The binder covered a compact patch on HicA, an mRNA interferase from Sphingobacteriaceae: one face of a helix near the N-terminus, the loop leading into it, and the end of the chain. Much of this surface was nonpolar, with charged and polar groups around it. All structures and outcomes here were computed, and none was measured in an experiment.

Target sequence: MRSFTPKEIIAVLLANGFVLTRSKGSHQIFANAEKGLKTVVPMHHKDLKKGTLHSILKQADIDPDTL

Starting nanobody: EVQLLESGGGLVQAGDSLRLSCAASGRTFSRLVMGWFRQAPGKEREFVAAISRSGGSTYYADSVKGRFTISRDNAKNTVYLQMNSLKPEDTAIYYCAAAYAATPSGVRIAEAYLYWGQGTQVTVSS

Residues are numbered sequentially along each chain, not by an antibody scheme. The binder's CDR3 loop lay against the target's helix (E8, A11, L14, A15, N16) and also reached target R2, F4 and L67. Each trial changed the best binder so far, called the parent, and was compared with it.

## Trial 1: R31Y and A112V

Binder R31, in CDR1, grazed target D65, while A112, in CDR3, rested on target L14 and A15. Predicted binding was much weaker, with no reliable pose. Valine may have been too bulky against the helix, though the tyrosine could also have been responsible.

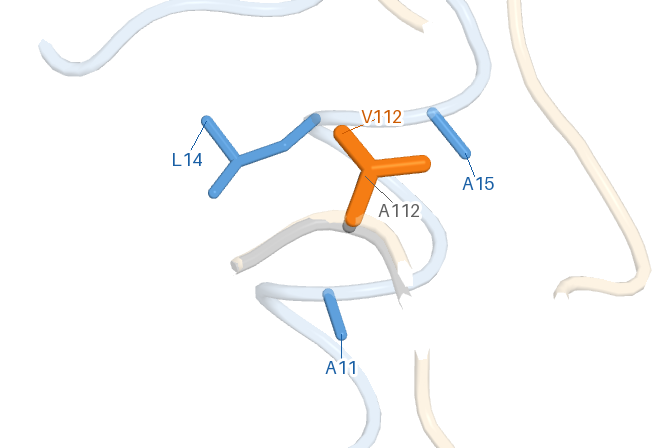
A112V (old side chain gray, new orange) is overlaid on the parent's pose beside target A11, L14 and A15 (blue). Throughout, dashed lines are the polar contacts of just the one model drawn; a bond that most other predictions lack is treated as absent in the text.

## Trial 2: A102Y and E111V

In CDR3, A102 sat against target A15, and E111 brushed target A11 and L14. The calculation strongly disfavored the pair and found no dependable placement. Two facing alanines suggested a close approach, with little room for a ring.

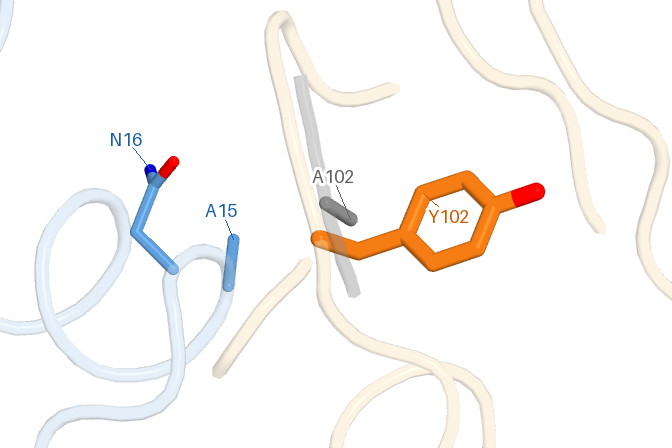
A102Y is overlaid on the parent's pose near target A15 and N16.

## Trial 3: Y100F and A112Y

The ring of binder Y100, in CDR3, lay on target F4 and L67, and A112 met the helix. Predicted binding fell sharply, leaving the pose uncertain. Removing a hydroxyl at 100 was the milder change, so crowding at 112 seemed the likelier cause.

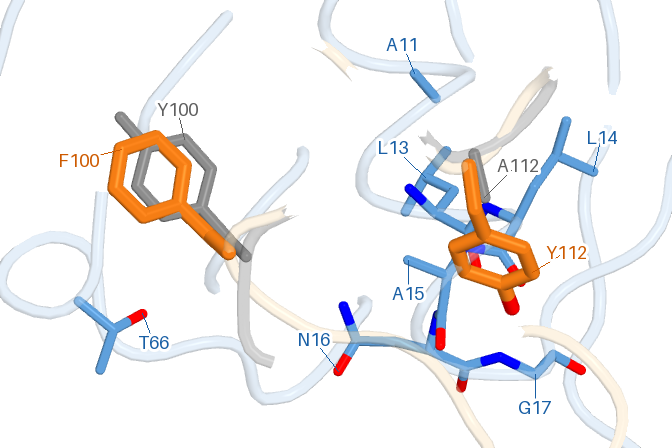
A112Y and Y100F are overlaid on the parent's pose with target L14, A15 and T66.

## Trial 4: A102S

This change added one hydroxyl to the methyl group touching target A15. It was heavily disfavored by the calculation, and no convincing complex formed. The site probably needed a nonpolar group, since burying a hydroxyl without a hydrogen-bond partner is costly.

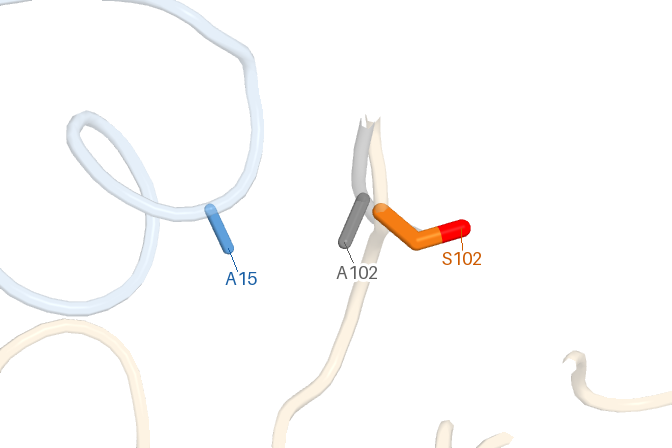
A102S is shown with target A15.

## Trial 5: Y100M and A102I

Both replacements were hydrophobic, at the binder's contacts with target F4 and L67 (Y100) and A15 (A102). Predicted binding was far weaker, and the pose was unresolved. Methionine lacked the flat ring, and isoleucine may have overfilled a space suited to alanine.

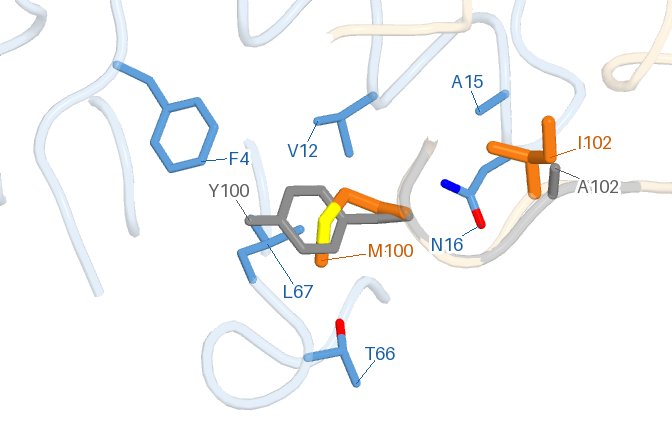
Y100M and A102I are overlaid on the parent's pose among target F4, A15 and L67.

## Trial 6: T103L and Y115R

In CDR3, T103 formed a backbone-to-backbone hydrogen bond with target A15 and leaned on target N16, while Y115 hydrogen-bonded to target R2. The calculation strongly disfavored this variant and could not place it reliably. Arginine may have repelled R2, or leucine may have fitted poorly at the helix end.

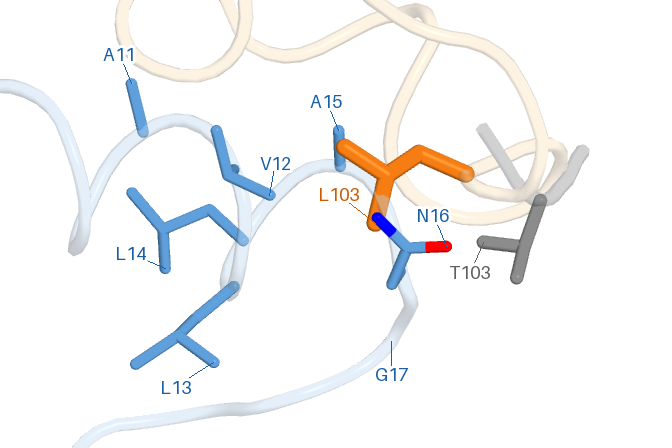
T103L is overlaid on the parent's pose near target A15, N16 and G17.

## Trial 7: Y100Q and L114Y

Binder Y100 covered target F4 and L67, and L114, also in CDR3, lay against target E8 and A11. Predicted binding weakened greatly, with no trustworthy pose. A polar amide on a nonpolar patch and a large ring against the helix were both plausible causes.

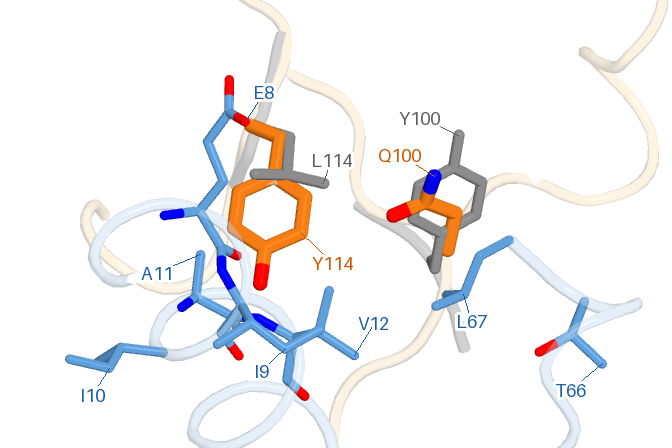
L114Y and Y100Q are overlaid on the parent's pose with target E8, A11 and L67.

## Trial 8: A101P

Binder A101, in CDR3, made a backbone hydrogen bond to target N16. Predicted binding was stronger with proline, and this variant became the parent.

P101 gave up that bond and nestled against target T66. Two hydrogen bonds appeared nearby, from binder Y100 to target R2 and from binder T103 to the backbone of target A15. Proline restricts backbone rotation, so it may have held the loop in a shape that suited its neighbors.

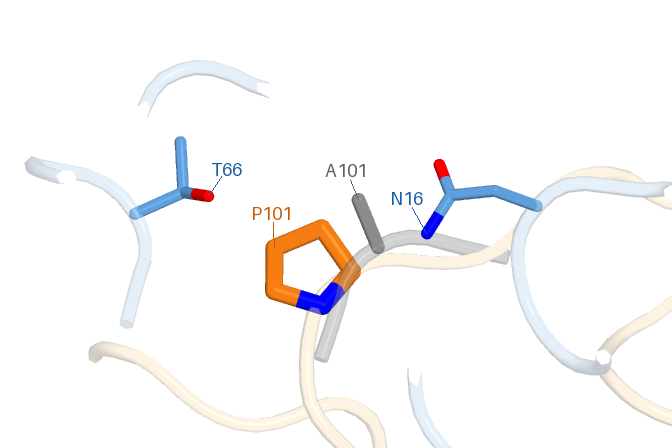
A101P is shown with target N16 and T66.

## Trial 9: G106T and E111M

Both CDR3 residues only skimmed the target, G106 at L14 and A15, and E111 at A11 and L14. The pair was strongly disfavored by the calculation and had no settled pose. Such light contacts did not explain the loss, although glycine may have permitted a turn that threonine could not.

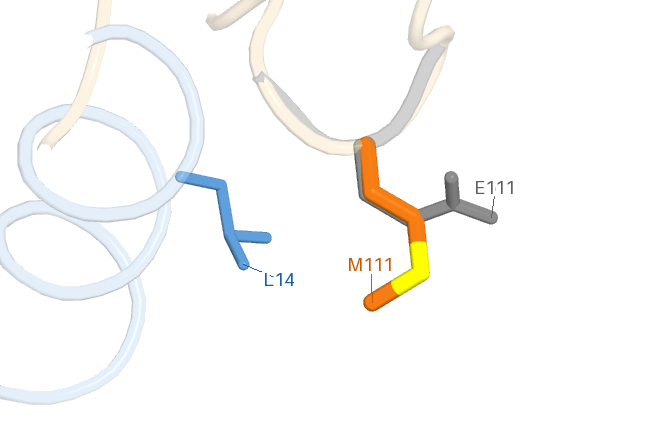
E111M is overlaid on the parent's pose beside target L14.

## Trial 10: Y100W and L114V

Binder Y100 now bonded to target R2 besides covering F4 and L67, and L114 still met target E8 and A11. Predicted binding dropped steeply, and the placement was unreliable. Tryptophan may have been too large, or valine too short; this trial could not distinguish the two.

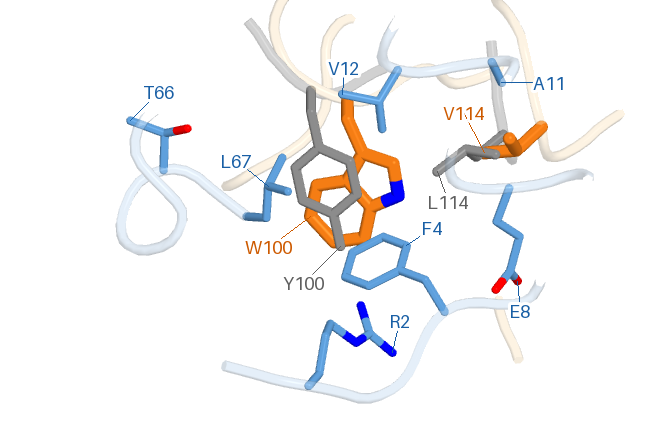
Y100W and L114V are shown with target R2, F4, E8, A11 and L67.

## Trial 11: R31I and E111I

In this parent, binder R31 hydrogen-bonded to the backbone of target D65 and L67, while E111 lightly touched the helix. The calculation disfavored the pair.

I31 only grazed target T66 and L67. I111 settled on target L14, but binder A112 lost its own contact there. The new packing apparently replaced an existing contact, while the hydrogen bonds were lost.

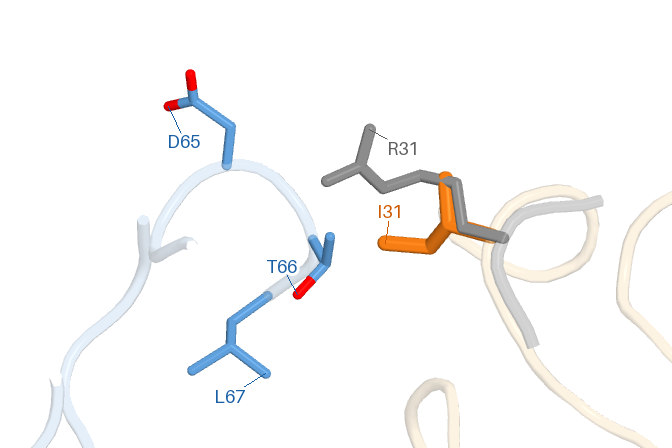
R31I is shown with target D65, T66 and L67.

## Trial 12: Y100L and L114T

These changes replaced the binder's ring on target R2, F4 and L67 and its leucine on target E8 and A11. Predicted binding was much weaker, without a credible pose. Like methionine and glutamine, leucine may have been a poor substitute for a ring at 100, though threonine's polarity could also have mattered.

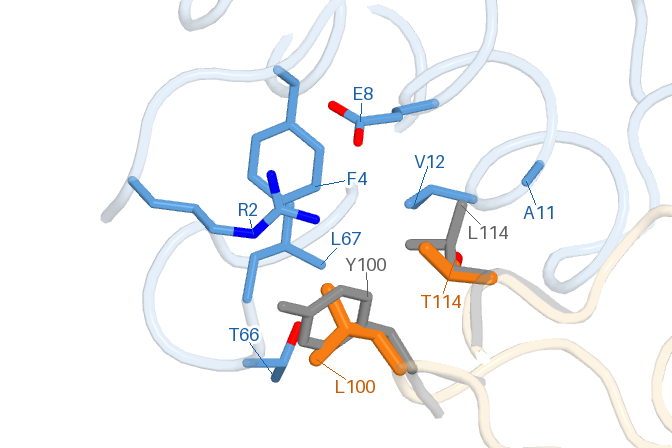
Y100L and L114T are overlaid on the parent's pose among target F4, E8, A11 and L67.

## Trial 13: R31K and Y100F

Both changes were conservative, affecting binder R31's bonds to the backbone of target D65 and L67, and Y100's bond to target R2. The calculation favored the pair, and both were carried forward.

F100 kept the packing on target F4 and L67, K31 made no lasting contact, and binder E1 gained a salt bridge with target R2. Neither change could be credited alone, but the ring evidently did not need its hydroxyl. That pointed to A112Y as the trouble in trial 3.

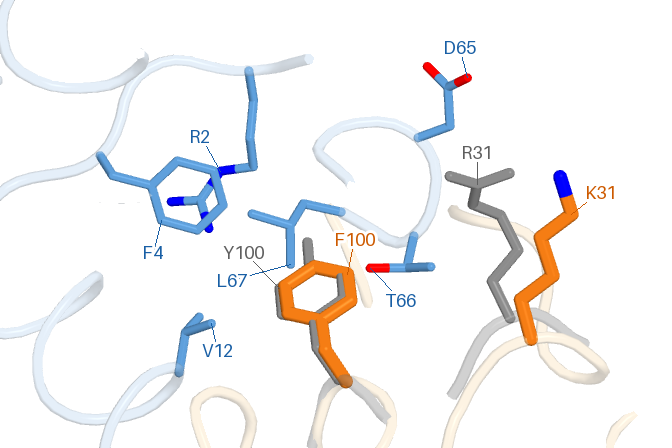
Y100F and R31K are shown with target R2, F4, D65 and L67.

## Trial 14: K31R and L114V

Binder K31 had no stable partner, while L114 touched target F4, E8 and A11. Predicted binding was stronger, making this the new parent.

The restored R31 bonded to the backbone of target D65. V114 touched only target E8, and binder E1 lost its salt bridge. Arginine's bond may have helped, but the contacts did not clearly explain the gain. This design differed from the variant in trial 10 only at position 100, which identified tryptophan as the liability there.

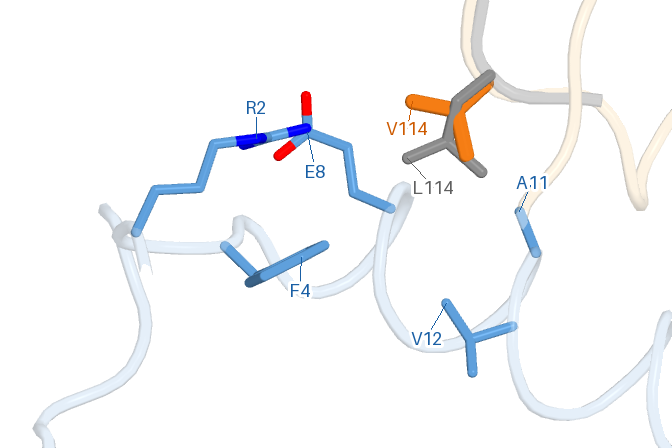
L114V is shown with target F4, E8 and A11.

## Trial 15: P101I and A112T

Binder P101 rested on target T66, and A112 on target L14 and A15. The calculation disfavored this combination by a wide margin and gave no firm pose. Losing proline may have loosened the loop, and threonine again added bulk at 112.

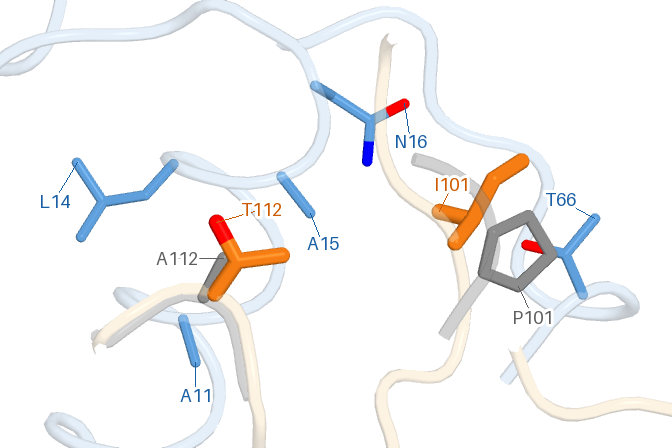
P101I and A112T are overlaid on the parent's pose near target L14, A15 and T66.

## Trial 16: F100W and A112F

These changes enlarged the binder's ring on target F4 and L67 and its methyl on target L14 and A15. Predicted binding was far weaker, with the pose again in doubt. Earlier trials suggested that either could have crowded the interface.

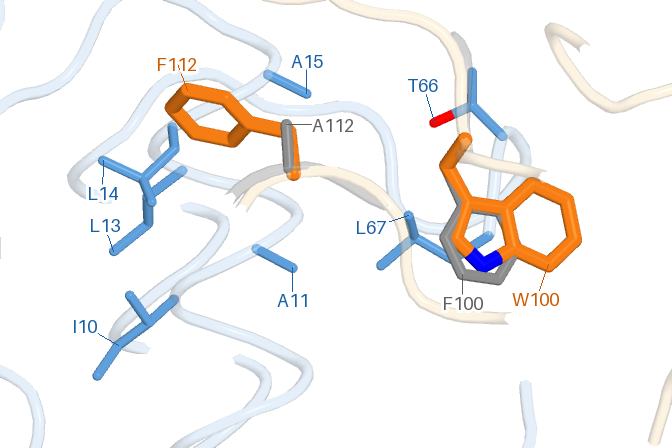
F100W and A112F are overlaid on the parent's pose with target L14, A15 and L67.

## Trial 17: R31P and T103I

Binder R31 bonded to the backbone of target D65, and T103 made two hydrogen bonds to the backbone of target A15. The pair was strongly disfavored by the calculation.

P31 had no persistent contact. I103 kept the backbone-to-backbone bond and the packing on target N16, but lacked the hydroxyl for the second bond. Losing these polar links probably hurt, and proline may also have distorted CDR1.

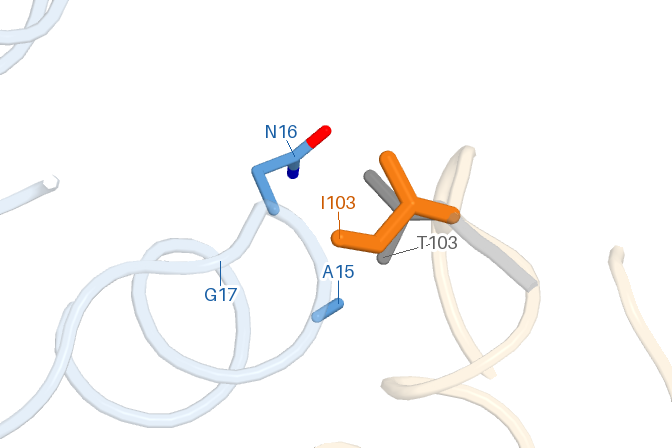
T103I is shown with target A15, N16 and G17.

## The resulting design

The best design came from trial 14 and differed from the start by Y100F, A101P and L114V. Its predicted binding was much stronger, and its interface was modelled with confidence.

Final nanobody: EVQLLESGGGLVQAGDSLRLSCAASGRTFSRLVMGWFRQAPGKEREFVAAISRSGGSTYYADSVKGRFTISRDNAKNTVYLQMNSLKPEDTAIYYCAAAFPATPSGVRIAEAYVYWGQGTQVTVSS

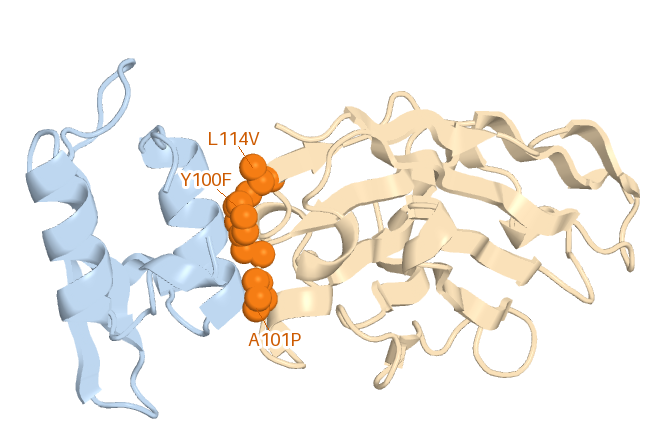
The final complex shows the target in pale blue, the binder in pale orange, and side chains differing from the start as orange spheres.

## What the target wanted

The predictions favored a close-fitting CDR3 with small nonpolar side chains against the helix: alanine at binder 102 and 112, facing target A15 and L14. They favored phenylalanine at 100 over target F4 and L67, proline at 101 against target T66, and a modest aliphatic residue at 114 beside target E8. Hydrogen bonds ringed this core, from binder T103 to target A15, R31 to target D65, and Y115 to target R2.

The clearest things to avoid were serine at 102 and tryptophan at 100. Larger residues at 102 or 112, nonaromatic residues at 100 and loss of the hydroxyl at 103 were also disfavored, though only ever tested alongside another change.